Tuning a minibinder against bacterial glutaredoxin

The target is a bacterial glutaredoxin: MDLDVKMLGPGCRKCIEITNSIRQVIEENKIKAQIEQISSIDEIAEFGVLSTPAIVIGGDVKCVGRVPDRSEILSWLKKR

The starting design is a 79-residue minibinder: GEPRRRYRVRVLELEPDDDRPYFIFIPQELLGLSDEEIRRRLRRNGYPAEGRIRDVEVRLSPSVARRLRRQAAEALGLQ

The site combines the target's loop residues Pro10, Cys12, Gly48, Val49, Leu50 and Thr52 with a helix bearing hydrophobic Ile41, Ile44 and Ala45 and acidic Asp42 and Glu46. At the start, the binder's second strand pairs with the backbone of target Leu50, while its third strand and second helix meet target Glu46.

Every structure and outcome here is computed, not measured in an assay. Each candidate is compared with the parent sequence, meaning the best design so far. Residues belong to the binder unless marked as the target's.

1. If Leu14→Pro is the only difference from the parent sequence, does binding stay the same? Prediction: No, it increases, and the change is carried forward. Neither residue makes steady contact with the target from this loop position, but Pro21 now rests against target Lys14. Proline restricts the backbone, so it may help by shaping the loop.

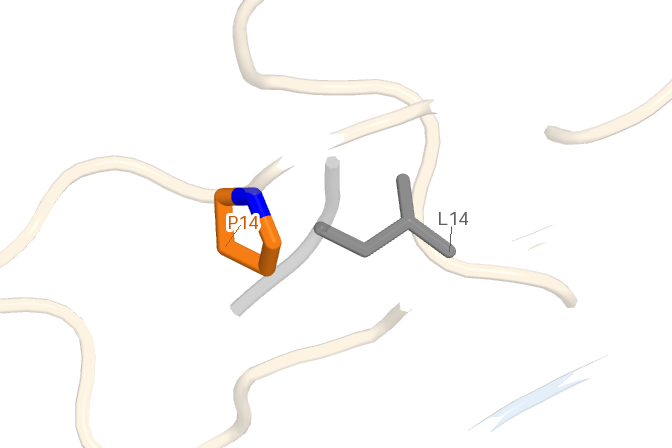
Leu14→Pro, with the old side chain gray and the new one orange; target residues, blue in close-ups, are too distant to appear here. The close-ups each come from a single predicted structure, whose polar contacts are dashed; the text follows the consensus of the predictions, so the two can differ.

2. How does Asp19→Tyr + Glu57→Lys + Gln71→Val alter the interaction with the target? Prediction: It weakens it, so the parent sequence stays. In the loop, Tyr19 gains contact with target Arg13 and Lys14 and a hydrogen bond to target Glu17, while strand position 57 still only grazes target Asp42. In the second helix, Val71 keeps touching target Leu50 but cannot make glutamine's hydrogen bond to the backbone of target Gly48. Ser61 also loses its bond to target Glu46, and these losses may outweigh the gains.

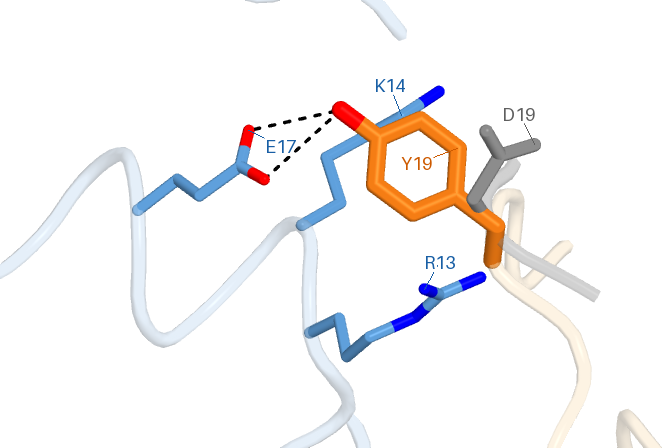
Asp19→Tyr beside target Arg13, Lys14 and Glu17.

3. Does binding survive Phe23→Leu + Gly32→Pro intact? Prediction: Yes, and it improves, so both changes are kept. Loop residue Leu23 retains phenylalanine's contacts with target Pro10 and Thr52, adds target Ile41, and forms backbone hydrogen bonds with target Thr52. The smaller side chain may let the backbone settle closer. Tyr47 also gains contact with target Leu50, though Phe25 loses some packing. Pro32 has no steady target contact, but an indirect contribution remains possible.

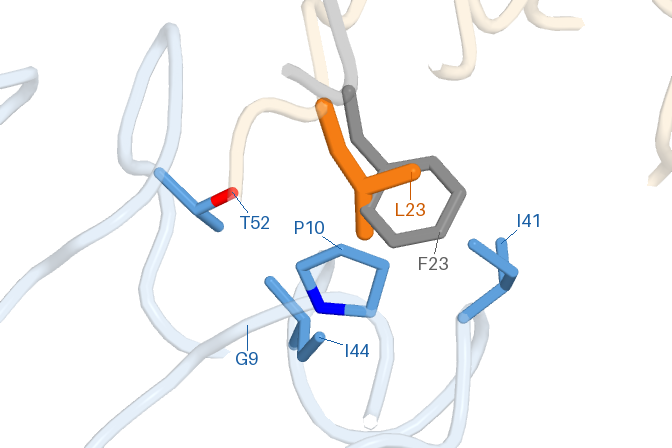
Phe23→Leu among target Pro10, Ile41, Ile44 and Thr52.

4. Is there any binding benefit from Leu60→Phe? Prediction: None. It's a liability and is dropped. Leucine on the third strand sits against target Ala45 and Glu46, whereas phenylalanine only skims them. Ile24 also loses contact with target Leu50, and Gln71 its bond to target Gly48. The rigid ring probably fits this helical surface less well.

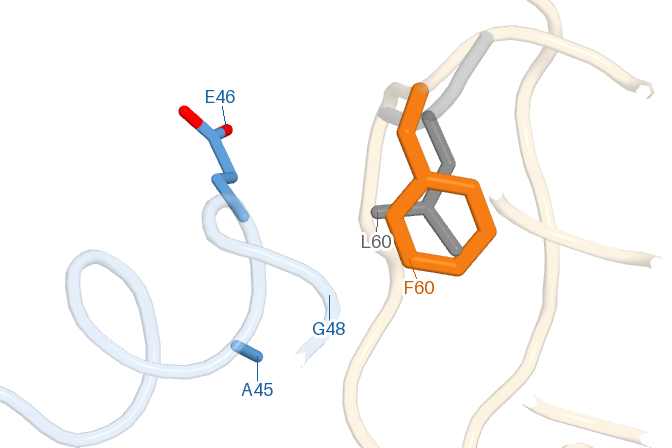
Leu60→Phe near target Ala45, Glu46 and Gly48, with the old binder laid onto the new pose.

5. What's the call on Phe25→Leu + Leu31→Gly + Pro62→Arg: keep, cut, or indifferent? Prediction: Keep all three; binding improves. On the second strand, Leu25 gives up target Ile44 but preserves the contact with target Ala45 and the backbone pairing with target Leu50. Tyr22, Val58 and Val64 gain contacts with target Pro53, Asp42 and Glu46, respectively. Less bulk at 25 may let them approach, although positions 31 and 62, which lack steady target contacts, could contribute through the fold.

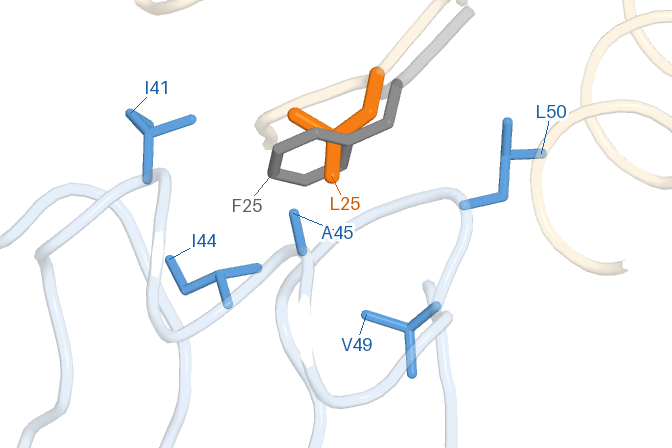
Phe25→Leu with target Ile41, Ile44, Ala45 and Leu50.

6. Is Pro21→Arg + Gln71→Met an upgrade over the parent sequence? Prediction: No, it's a large downgrade for binding and is discarded. Pro21 lies against target Lys14 and Pro53 and bonds through its backbone to target Thr52; arginine trades all this for contact with target Cys12. Met71 touches target Val49 and Leu50 but loses glutamine's hydrogen bonds to the target backbone. Both the loop's shape and the helix's polar anchor plausibly suffer.

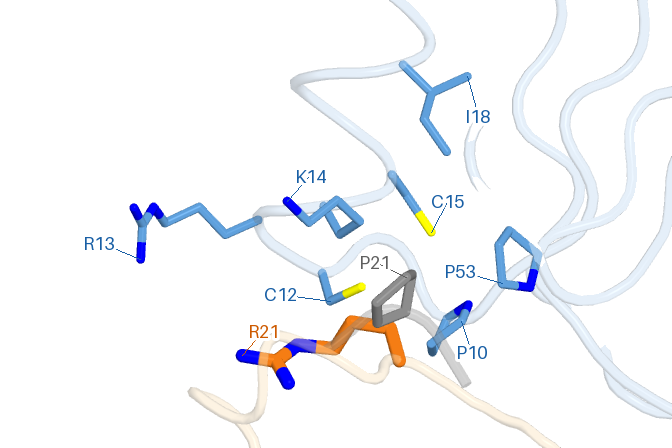
Pro21→Arg near target Cys12, Lys14 and Pro53.

7. With Pro14→Phe + Leu25→Glu + Arg67→Leu as the only differences, does binding stay the same? Prediction: No, it falls sharply, and the parent sequence stands. Previously, Pro14 meets target Pro10, Leu25 meets target Ala45, and Arg67 brushes target Phe47 and Gly48. The candidate has no reliable placement, so its contacts are unknown. Putting a charge at 25, beside a hydrophobic patch, is one likely cost.

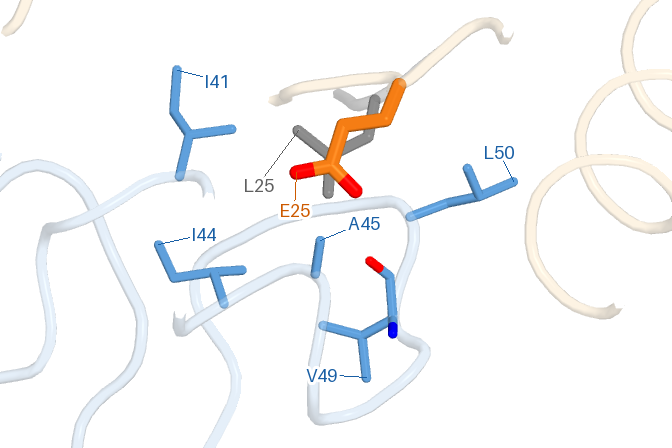
Leu25→Glu with target Ile41, Ile44, Ala45 and Val49.

8. What does Ile24→Val + Leu25→Gln + Arg59→Thr do to the interaction? Prediction: It weakens it greatly, and none of these strand changes is kept. The binder shifts, and backbone pairing with target Leu50 passes from position 25 to 24. Gln25 bonds to the backbone of target Val49, and the backbone of Thr59 to target Glu46. However, Arg4 loses its salt bridge to target Glu46, and Pro21 leaves target Lys14 and Pro53. The new hydrogen bonds apparently cannot repay the disruption.

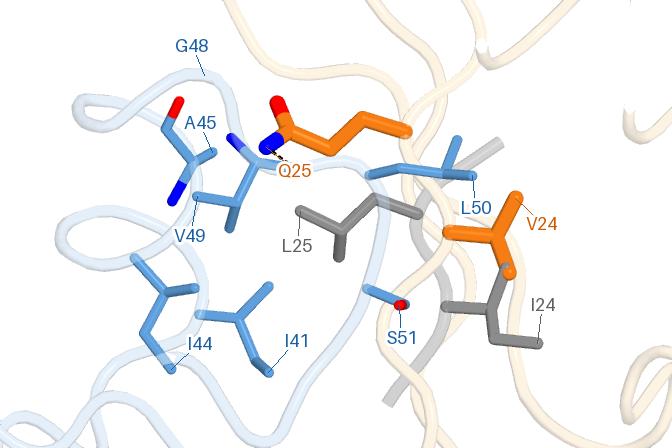
Ile24→Val + Leu25→Gln beside target Ala45, Val49 and Leu50.

9. Does binding come through Leu23→Gly + Leu68→Ser intact? Prediction: No, it weakens severely, and both changes are dropped. No dependable bound arrangement emerges. Glycine removes the side chain that contacts target Pro10, Ile41 and Thr52, and may loosen the loop. That seems the likelier cause, since Leu68 in the second helix only grazes target Val49 and Leu50, but neither change is tested alone.

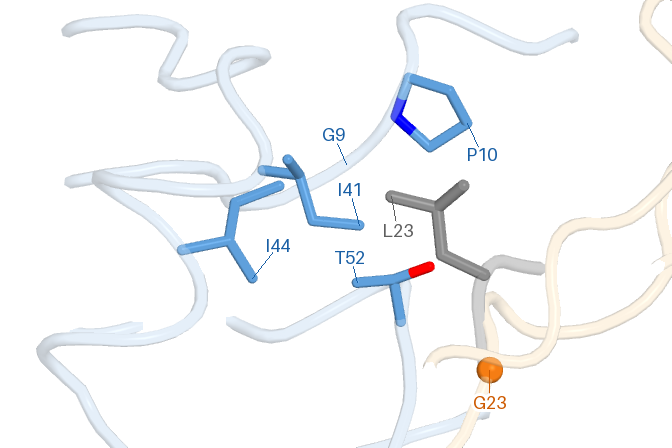
Leu23→Gly among target Pro10, Ile41 and Thr52.

10. Does Arg54→Phe + Arg59→Met bring any binding benefit? Prediction: None. It's a major liability and is left behind. On the third strand, Phe54 makes fuller contact with target Ile41, while position 59 loses a faint contact with target Asp42. Pro14 also leaves target Pro10. These small differences don't explain so large a drop, though removing positive charges near an acidic helix may matter.

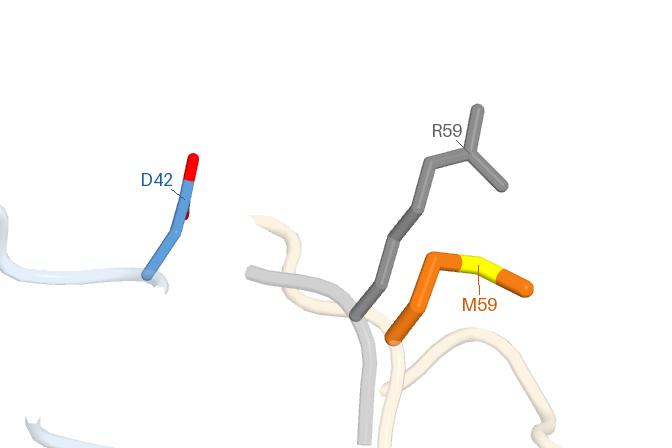
Arg59→Met beside target Asp42.

11. Keep, cut, or indifferent on Leu25→Trp + Asp35→Ala? Prediction: Cut; binding worsens greatly. Trp25 leans on target Leu50 but loses the backbone pairing with it and the contact with target Ala45. The Arg4 salt bridge goes too, as does Val11's contact with target Ile41. Tryptophan is probably too bulky here, although position 35 in the first helix, with no steady target contact, could act indirectly.

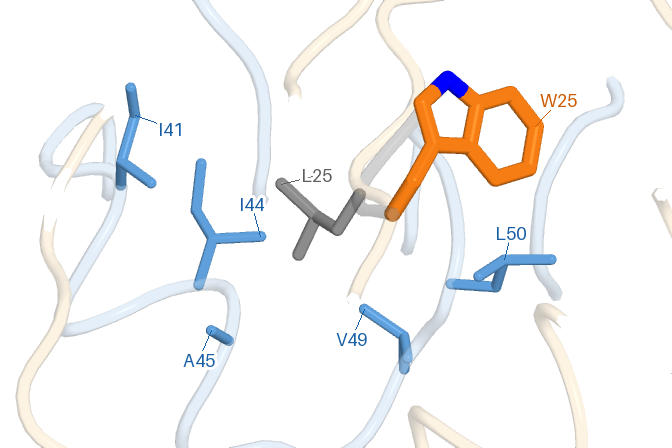
Leu25→Trp with target Ile44, Ala45, Val49 and Leu50.

12. Is Arg4→Leu an upgrade for binding? Prediction: No, it's a downgrade, so arginine stays. This loop residue forms a salt bridge with target Glu46, whereas leucine finds no lasting contact. Because the change comes alone, it is good evidence that the charge pair contributes.

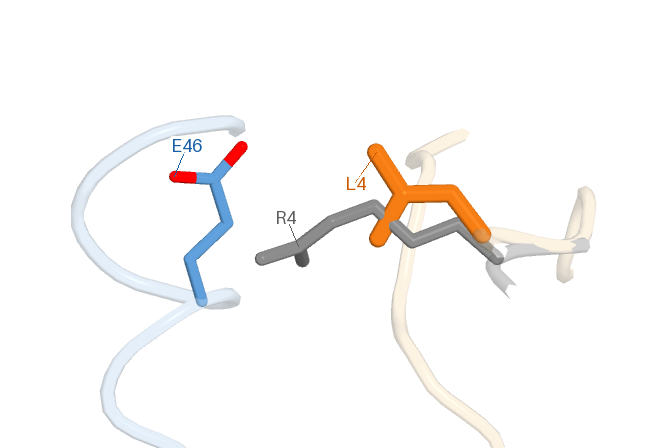
Arg4→Leu beside target Glu46.

13. If only Val58→Ala + Arg67→Val separates the candidate from the parent sequence, is binding the same? Prediction: No, it decreases steeply, and the candidate is set aside. Val58 on the third strand nestles against target Ile41, Asp42 and Ala45, while Arg67 only brushes the target. The new complex is too uncertain to read, but alanine may be too small to cover that patch, and the lost charge may add to the cost.

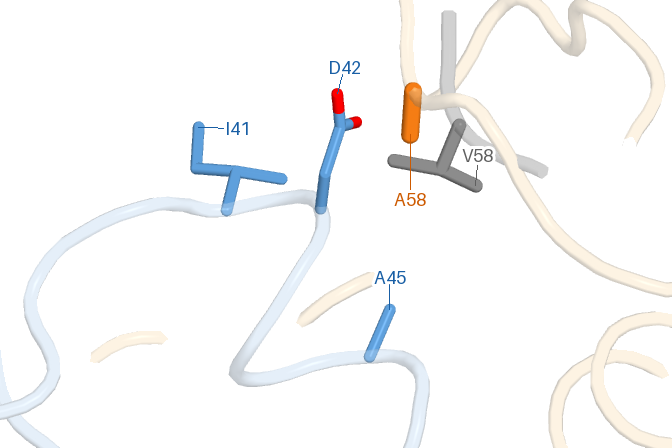
Val58→Ala with target Ile41, Asp42 and Ala45.

14. How does Val9→Leu + Val64→Ile affect the interaction? Prediction: It strengthens it, and both changes join the parent sequence. Leu9 on the first strand just reaches target Ala45, and Ile64 in the second helix keeps valine's contact with target Glu46. Val56 now meets target Ile41, and Arg67 settles against target Gly48. Slightly larger hydrophobic side chains may fill space better, though the credit cannot be divided.

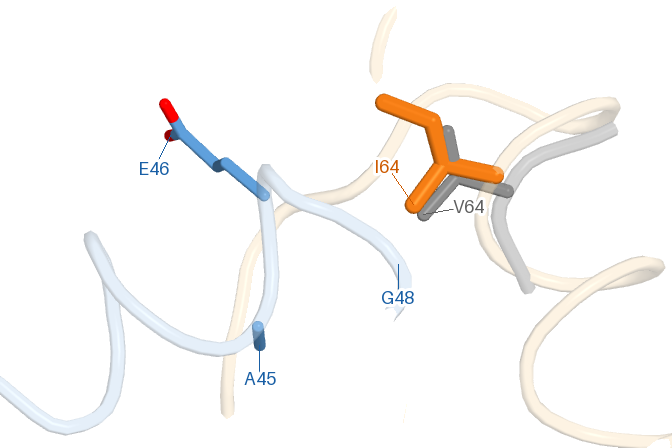
Val64→Ile near target Ala45, Glu46 and Gly48.

15. Does binding survive Leu60→Trp + Ile64→Tyr + Ala72→Val intact? Prediction: No, it weakens drastically, so the parent sequence holds. Leu60 and Ile64 both lie against target Glu46, and Ala72 lightly touches target Leu50. The candidate cannot be placed with confidence. Crowding by the large rings is a reasonable guess, consistent with the earlier phenylalanine at 60.

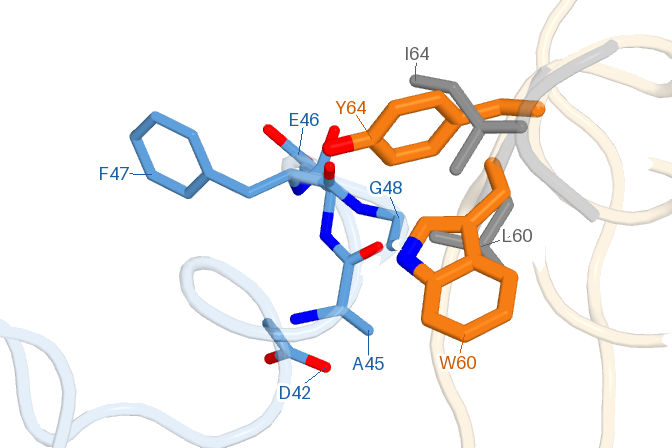
Leu60→Trp + Ile64→Tyr near target Ala45, Glu46 and Phe47, with the candidate laid onto the earlier design's pose.

16. Any binding benefit from Asp19→Leu + Tyr22→Gln? Prediction: None. It's a liability and is not kept. Position 19 only skims target Cys12, Arg13 and Lys14 either way. In the same loop, Tyr22 rests on target Pro53, while glutamine makes only glancing contacts. Aromatic rings pack well against proline, so losing the ring is the likelier explanation.

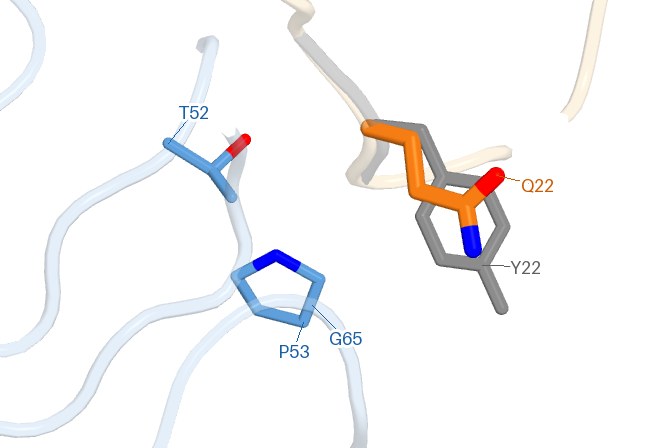
Tyr22→Gln near target Thr52, Pro53 and Gly65.

The best design overall is candidate 14, carrying Val9→Leu + Leu14→Pro + Phe23→Leu + Phe25→Leu + Leu31→Gly + Gly32→Pro + Pro62→Arg + Val64→Ile. It is predicted to bind far better than the start, with a confidently modelled interface.

Its sequence is: GEPRRRYRLRVLEPEPDDDRPYLILIPQELGPLSDEEIRRRLRRNGYPAEGRIRDVEVRLSRSIARRLRRQAAEALGLQ

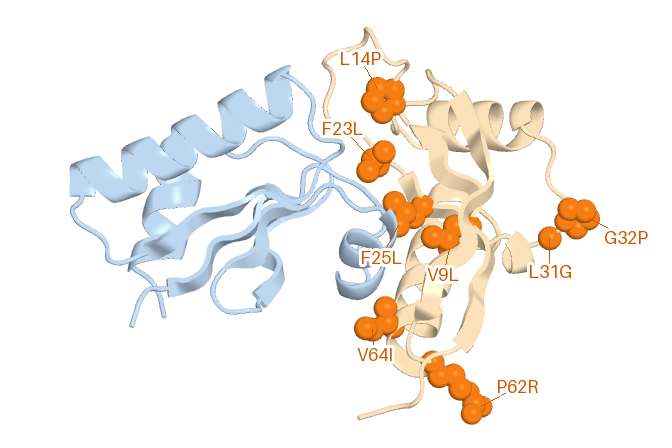
The whole final complex, with the target pale blue, the binder pale orange and side chains that differ from the start as orange spheres.

For this target, the predictions favor a binder that pairs its backbone with target Thr52 and Leu50 through positions 23 and 25, with leucine at both. Nearby, they favor prolines at 14 and 21 and an aromatic ring at 22 against target Pro53. The target helix suits medium aliphatic side chains, as in Val58, Leu60 and Ile64. Polar anchors complete the interface: Arg4 pairs with target Glu46, and Gln71 bonds to the backbone of target Gly48 and Leu50.

The predictions argue against large rings at 60, polar or very bulky residues at 25, trimming 23 or 58, and hydrophobic replacements at 4 or 71. Only the preferences at 4, 14 and 60 rest on single changes; the others are inferred from changes made together.